User: What surface of the ribosomal silencing factor RsfS from Spirochaetota does this 73-residue minibinder cover?

Target: MSNSEEIANGVANIMAEHKAQDVVILDLREVAGWTDYFVIGTCTSSVHLKGVSRYVEEYLSEHKSGSINKPNPKEDERWILHDTVDVIIHIMDAQAREFYELEKLWYKAKATKVALNP

Starting binder: DKYKEAKDLLDEDKEEVEKNYPDDEDAQALINKLEKILEIIAKSKEEITESEYRDIMNLFRLLKRVIRYLRRQ

Structure prediction before any mutation:
């Protein structure tokens, strides 16, 4: 398993563990050259978004893959983006996810749904 | 004005992509999405909100990633 694949799976599991809904990994390796994976999940409130973002950043730090951008949780109320170069993580509320339609932009990418057992 | 800033940024990136990378599907898809979003905002006649601006800057981050990749090819 490549480092980017390991990070994408680990982040997706962290997001699902913290109650993000509809967590999906998009495999961009065969359709894009500029990154390997998107991980996308839906949160129910800005507080939920911020919480999931914190746990994601903790995971990334432990794996030496921290975000190269500076997400601003105080101002990023609907869509927090963590750019780790080879994995780009999208933590969104339902309105933002439906409006921006990232999954449709990369419809050729293989999509894997991530769910944790109750 | 945040709408004007976003529009100017898009026009700059669009010019570069169309001139240098006209066949790149990812850059063009992101440009088209940004154009559509800015058109919707312009038709509503309200100013772009802070939240909308930050979301649009996320799309620009993706576009800049694609453009930086293309420059290195």
């Amino acid at each position: 398993m490549s480092n980017s694949e390991e990070i994408a799976n680990g982040v997706a599991n962290i997001m699902a563990e913290h109650k993000a809904q509809d967590v999906v990994i998009l495999d961009l390796r065969e359709v894009a050259g500029w990154t390997d994976y998107f991980v996308i999940g839906t949160c129910t409130s800005s507080v939920h978004l911020k919480g999931v973002s914190r746990y994601v950043e903790e995971y990334l730090s432990e794996h030496k893959s921290g975000s190269i951008n500076k997400p601003n949780p105080k101002e990023d109320e609907r869509w927090i983006l963590h750019d780790t170069v080879d994995v780009i993580i999208h933590i969104m509320d339902a309105q933002a996810r439906e409006f921006y339609e990232l999954e449709k932009l990369w419809y050729k990418a293989k999509a894997t749904k991530v769910a944790l057992n109750p | 004005d945040k709408y004007k800033e976003a529009k100017d940024l898009l026009d700059e990136d669009k010019e570069e992509v169309e001139k240098n990378y006209p066949d790149d599907e990812d850059a063009q898809a992101l440009i088209n999405k940004l154009e559509k979003i800015l058109e919707i905002i312009a038709k509503s006649k309200e100013e772009i909100t802070e939240s909308e601006y930050r979301d649009i800057m996320n799309l620009f981050r993706l576009l800049k990633r694609v453009i930086r990749y293309l420059r290195r090819q």

Expert: It covers a hydrophobic patch that includes the target's Trp34, Phe38, Trp79, Leu81, Phe99, Tyr100 and Trp106, bordered by charged residues such as Glu75, Arg78 and Asp83. The binder lays its second and third helices across it. All structures and binding effects here are model predictions, with no assay behind them.

User: The starting design is the first parent. What does L59Y+L62M do?

Expert: Affinity is expected to stay about level, so the parent stands. In helix 3, Tyr59 keeps leucine's contacts with the target's Trp79 and Tyr100, adding Leu102 and a hydrogen bond to the Tyr100 backbone. Met62 stays against Trp34 and Phe38 but trades Leu81, Ile88 and His90 for Trp79, Leu102 and Trp106. Binder Asn58 loses its backbone bond to target Trp79.

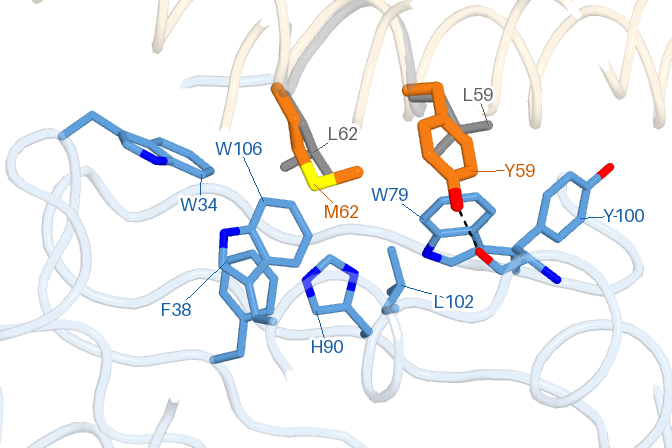
L62M and L59Y, old side chains in gray and new in orange, with target residues including Trp34, Trp79 and Tyr100 in blue. Here and below, any dashes link polar atoms that lie close in one sampled model; the discussion ignores those that don't recur across predictions.

User: And R54N+V66Y?

Expert: This pair is expected to reduce affinity. Asn54 hydrogen-bonds to the target's Glu75 and Asp76 but cannot keep arginine's salt bridges. Tyr66 meets target Trp34, as valine does, while binder Asp26 loses its hydrogen bonds to Trp34 and Trp106. Either mutation could be responsible.

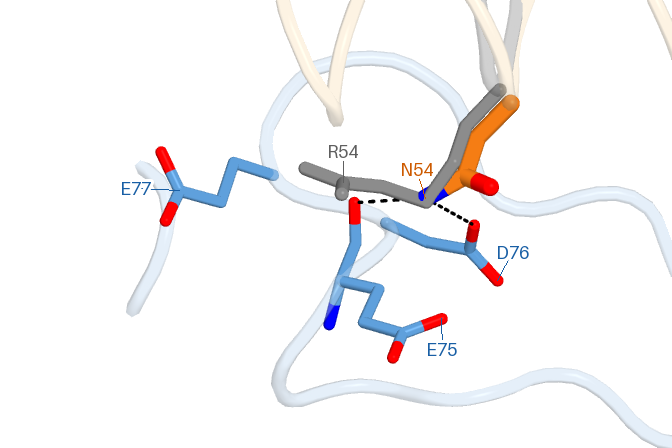
R54N beside target Glu75, Asp76 and Glu77.

User: What about K2R+D55N?

Expert: Together they are expected to enhance affinity, and this becomes the parent. Position 2, in helix 1, has no lasting target contact before or after. Asn55 still rests against the target's Trp79 and Tyr100, without aspartate's salt bridge to Arg78 or hydrogen bond to Tyr100. A neutral amide may be easier to bury among aromatic rings, though neither mutation is tried alone.

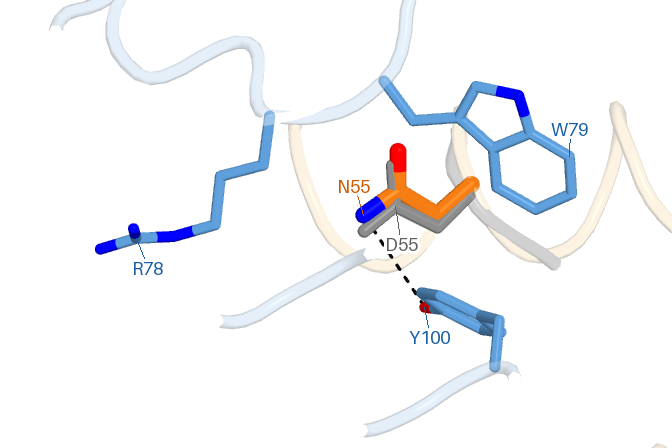
D55N with target Arg78, Trp79 and Tyr100.

User: How does I40V+N58S compare with that parent?

Expert: It is expected to reduce affinity. Val40, in helix 2, falls short of the target's Phe99, which isoleucine reaches. Ser58 still touches target Trp79 but gives up asparagine's bond to its backbone and the contact with Leu81. Shortening both side chains probably loosens the fit.

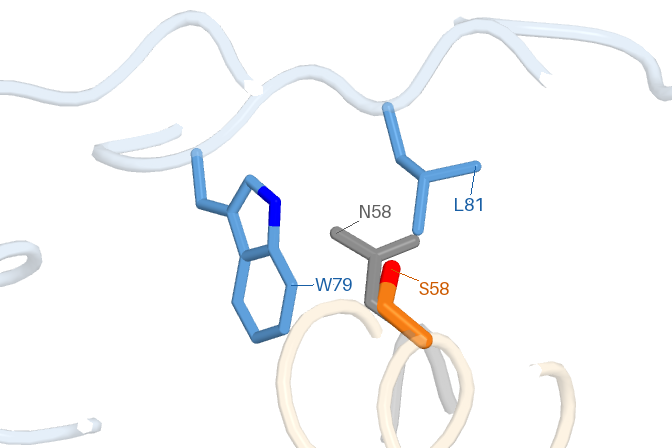
N58S near target Trp79 and Leu81.

User: What happens with E25L+R65Y?

Expert: No real change in affinity is expected, and the parent stays. Leu25 drops glutamate's salt bridge to the target's Lys108. Arg65 forms a salt bridge with target Asp83 and bonds to the Trp34 and Val85 backbones; Tyr65 instead lies against Trp34 and Ile88 and hydrogen-bonds to Asp83, which may compensate.

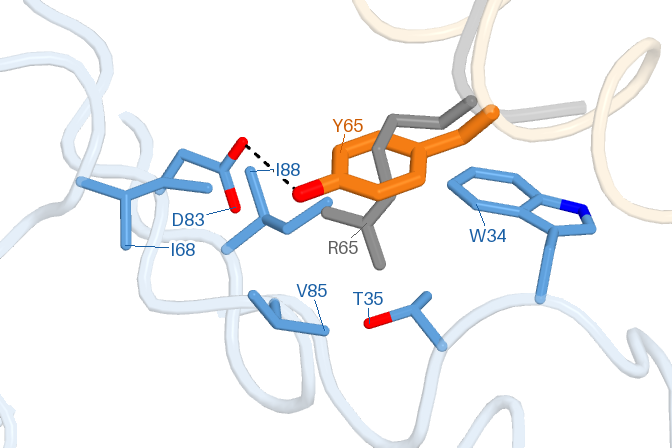
R65Y with target Trp34, Asp83, Val85 and Ile88.

User: And I37W+Y69Q?

Expert: These mutations are expected to reduce affinity sharply. Ile37 touches the target's Phe99 and Tyr100, whereas Trp37 keeps only Phe99, and binder Ile40 loses that ring. Gln69 retains tyrosine's neighbours, target Gly33 and Trp34, but has no aromatic face to offer. Excess bulk at 37 or the missing ring at 69 could explain it.

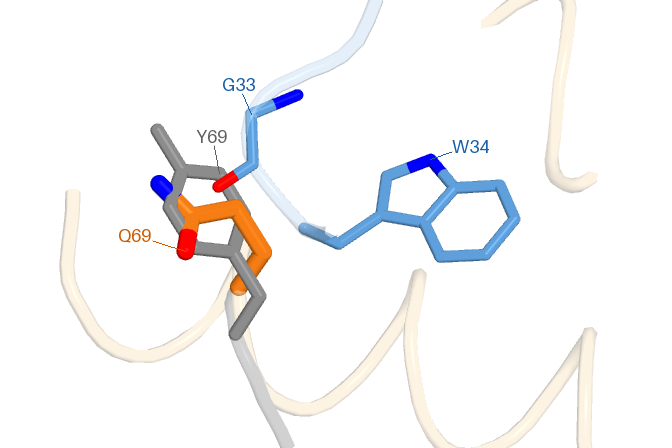
Y69Q beside target Gly33 and Trp34.

User: What does K33E+N58T do?

Expert: The pair is expected to reduce affinity. Lys33 bonds to the target's Phe99 backbone, leans on Tyr100 and forms a salt bridge with Glu101. Glu33 touches only Leu105, and its charge may sit poorly near Glu101. Thr58 keeps target Trp79 and Leu81 but lacks asparagine's backbone bond.

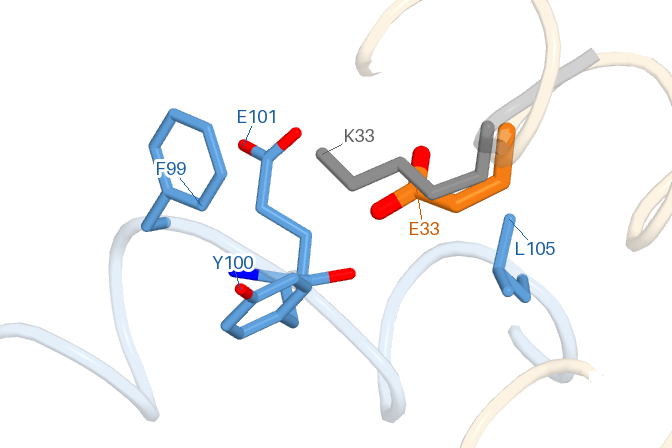
K33E with target Phe99, Tyr100, Glu101 and Leu105.

User: How about E50Q+R61N?

Expert: Expected affinity is essentially unchanged, so neither is kept. Gln50 hydrogen-bonds to the target's Glu75, where glutamate has no lasting contact. Asn61 loses arginine's contact with target Asn69 and replaces the Asp83 salt bridge with a hydrogen bond, suggesting that a neutral partner can serve there.

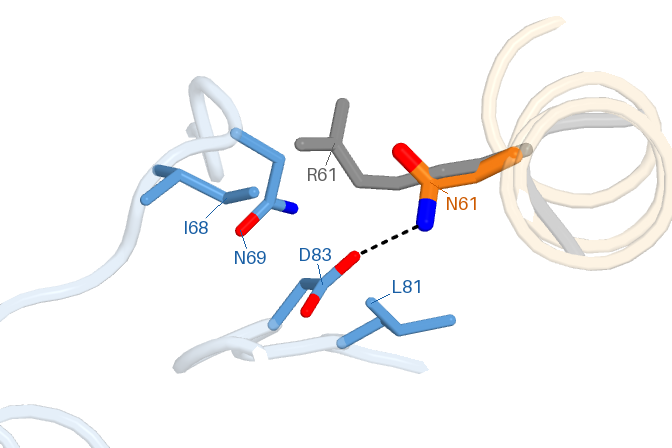
R61N near target Asn69, Leu81 and Asp83.

User: And L30V+L62E?

Expert: This trial is expected to reduce affinity. Val30 still touches the target's Trp106, as leucine does. Glu62 keeps target Trp34 and Phe38 and bonds to Trp106, but loses Leu81, Ile88 and His90; binder Asp26 loses its own Trp106 bond. Burying a carboxylate in a largely nonpolar pocket is a likely cost.

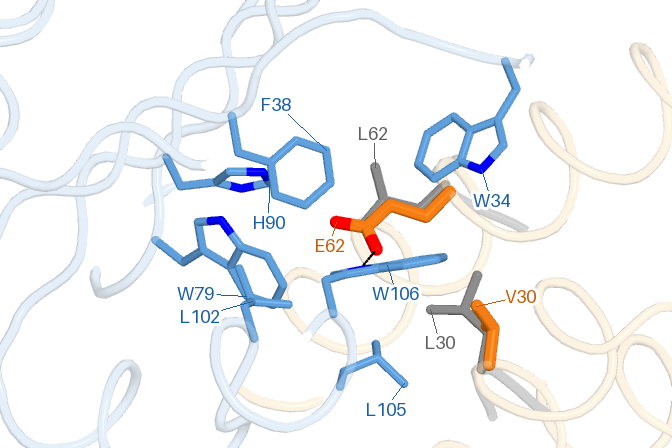
L62E and L30V among target Trp34, Phe38, His90 and Trp106.

User: What comes of R54W+R65F?

Expert: It is expected to reduce affinity substantially. Position 54 only grazes the target, as this parent's arginine or as tryptophan. Phe65 meets the same target residues as Tyr65, namely Trp34, Asp83 and Ile88, but cannot hydrogen-bond to Asp83. Leaving that acid unpartnered may matter, although Trp54 could contribute, and binder Glu25 and Ile40 also lose contacts.

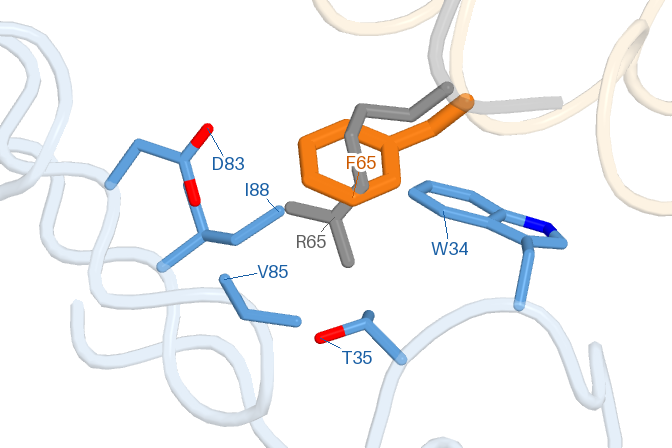
R65F with target Trp34, Asp83, Val85 and Ile88.

User: What about E50K+R54I?

Expert: Affinity is expected to hold about steady, leaving the parent in place. Lys50 gains a salt bridge to the target's Glu75, while Ile54 merely brushes Glu75, Glu77 and Trp79. The new charge pair may be too exposed to add much.

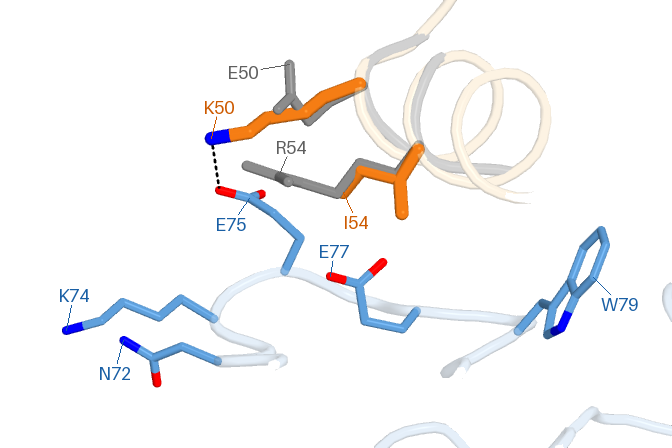
R54I and E50K near target Glu75, Glu77 and Trp79.

User: And K33L+E50R?

Expert: Little difference in affinity is expected, and the parent is retained. Leu33 gives up lysine's bonds to the target's Phe99 and Glu101, while Arg50 pairs with target Glu75. Either these changes offset each other or Lys33 matters less than its contacts suggest.

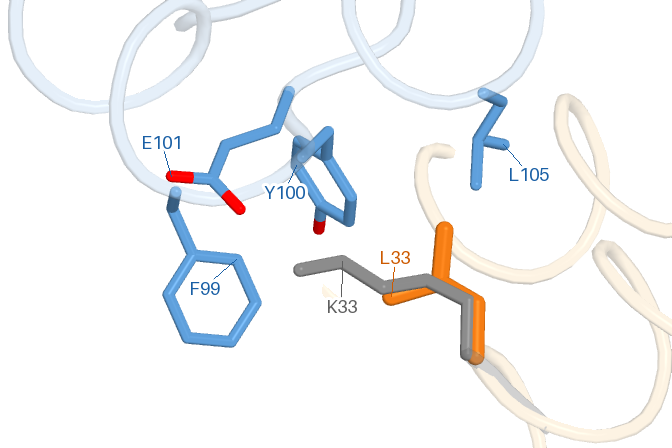
K33L beside target Phe99, Tyr100, Glu101 and Leu105.

User: How does E50D+N55I fare?

Expert: The combination is expected to reduce affinity greatly. Asp50 puts a negative charge near the target's Glu75. Ile55 keeps asparagine's neighbours, Trp79 and Tyr100, yet binder Lys33 and Ile37 lose contacts with target Phe99, and binder Leu59 leaves Tyr100. The branched side chain may disturb this aromatic patch, with repulsion adding to the cost.

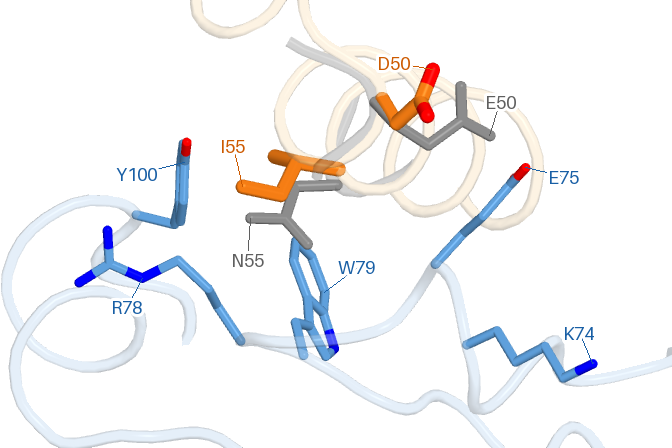
N55I and E50D with target Glu75, Arg78, Trp79 and Tyr100.

User: What does A29I+S51R do?

Expert: Expected affinity hardly moves, so the parent stays. Ile29 reaches the target's Leu105, which alanine only skims. Arg51 extends beyond serine to form a salt bridge with target Asp76, but also approaches the positive Arg78, so attraction and repulsion may cancel.

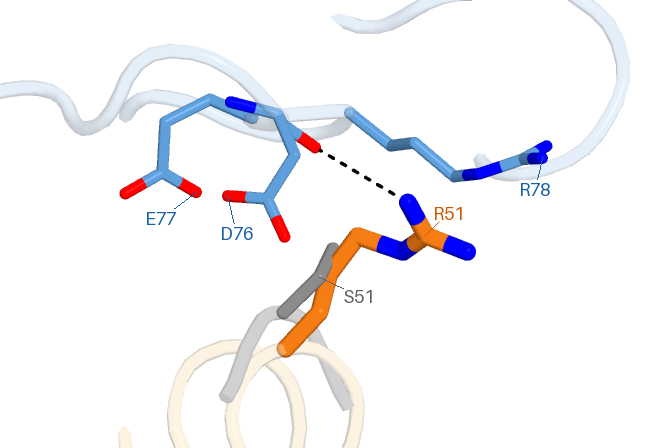
S51R near target Asp76, Glu77 and Arg78.

User: And A29V+L59V?

Expert: These are expected to leave affinity much the same and are not kept. Val29 also reaches the target's Leu105, and Val59 preserves leucine's contacts with Trp79 and Tyr100. Taken with Tyr59, this suggests that position 59 accepts hydrophobic side chains of several sizes.

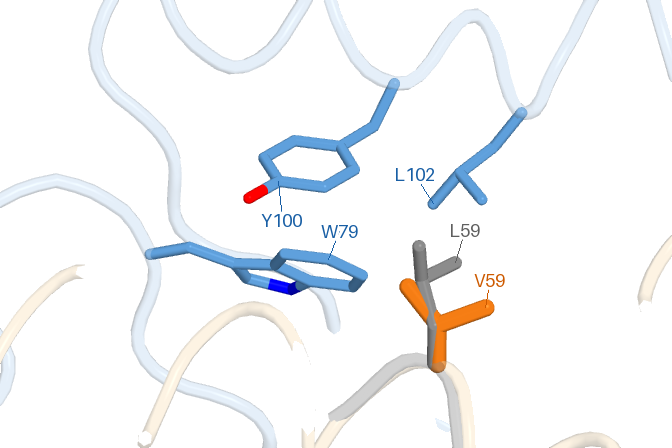
L59V with target Trp79, Tyr100 and Leu102.

User: What about R54M+L62S?

Expert: The pair is expected to reduce affinity. Met54, like arginine, makes only glancing contact. Ser62 keeps the target's Trp34 but loses Phe38, Leu81, Ile88 and His90, and binder Asp26 loses its bond to target Trp106. An underfilled pocket is the likelier cause.

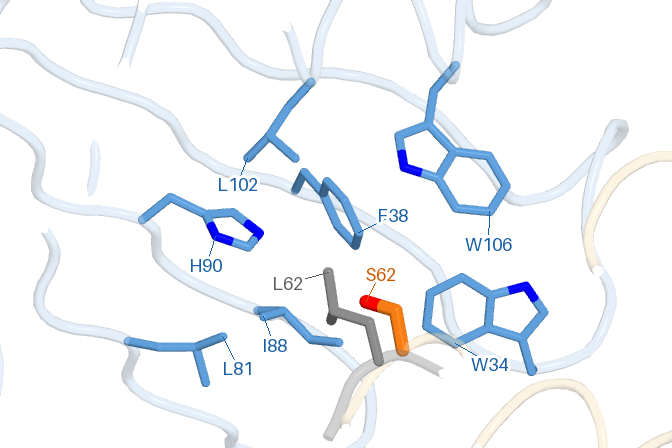
L62S among target Trp34, Phe38, Leu81, Ile88 and His90.

User: And S51V+R61H?

Expert: These mutations are expected to enhance affinity, making this the new parent. Val51 settles against the target's Asp76 and Arg78 without adding charge. His61 trades target Asn69 for Leu81 and holds Asp83 by a hydrogen bond in place of a salt bridge. Binder Arg54 also gains a salt bridge to target Glu77. A closer fit may explain the gain, but the credit cannot be divided.

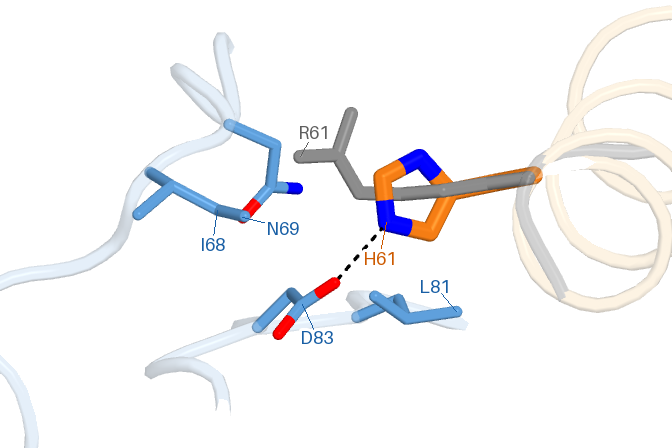
R61H with target Asn69, Leu81 and Asp83.

User: Which design is best overall?

Expert: That one, carrying K2R+S51V+D55N+R61H. Its modelled interface is confident, and it is expected to have higher affinity than the start.

Final binder: DRYKEAKDLLDEDKEEVEKNYPDDEDAQALINKLEKILEIIAKSKEEITEVEYRNIMNLFHLLKRVIRYLRRQ

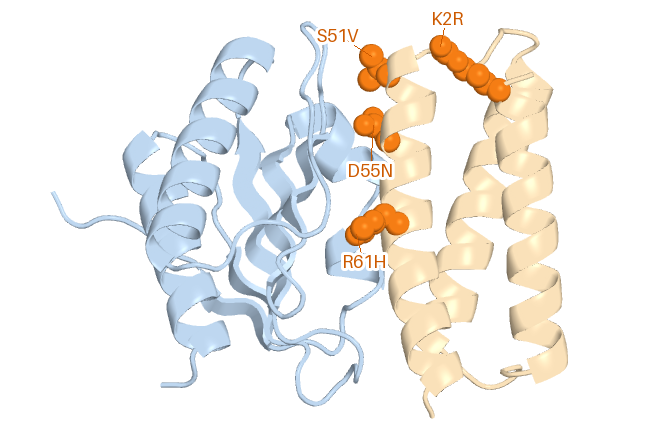
The final complex, with the target pale blue, the binder pale orange and side chains that differ from the start as orange spheres.

User: What does this target want from a binder?

Expert: Since the mutations come in pairs, each preference is an inference. The predictions favor leucine or methionine at binder position 62, filling the pocket by the target's Trp34 and Phe38, and a hydrophobic residue at 59 against Trp79 and Tyr100. Beside those rings they favor asparagine at 55 and 58. The target's Asp83 appears to want hydrogen-bond donors: arginine or tyrosine at binder position 65, and histidine at 61, best paired with valine at 51.

They also favor keeping binder Ile37 by target Phe99, Tyr69 by Trp34, and Asp26 and Leu30 by Trp106. Extra salt bridges at the rim bring no clear predicted gain. The changes to avoid are an acid or a small polar residue at binder position 62, shorter side chains at 58, acids at 33 or aspartate at 50, isoleucine at 55, tryptophan at 37 or 54, and a ring at 65 that cannot hydrogen-bond.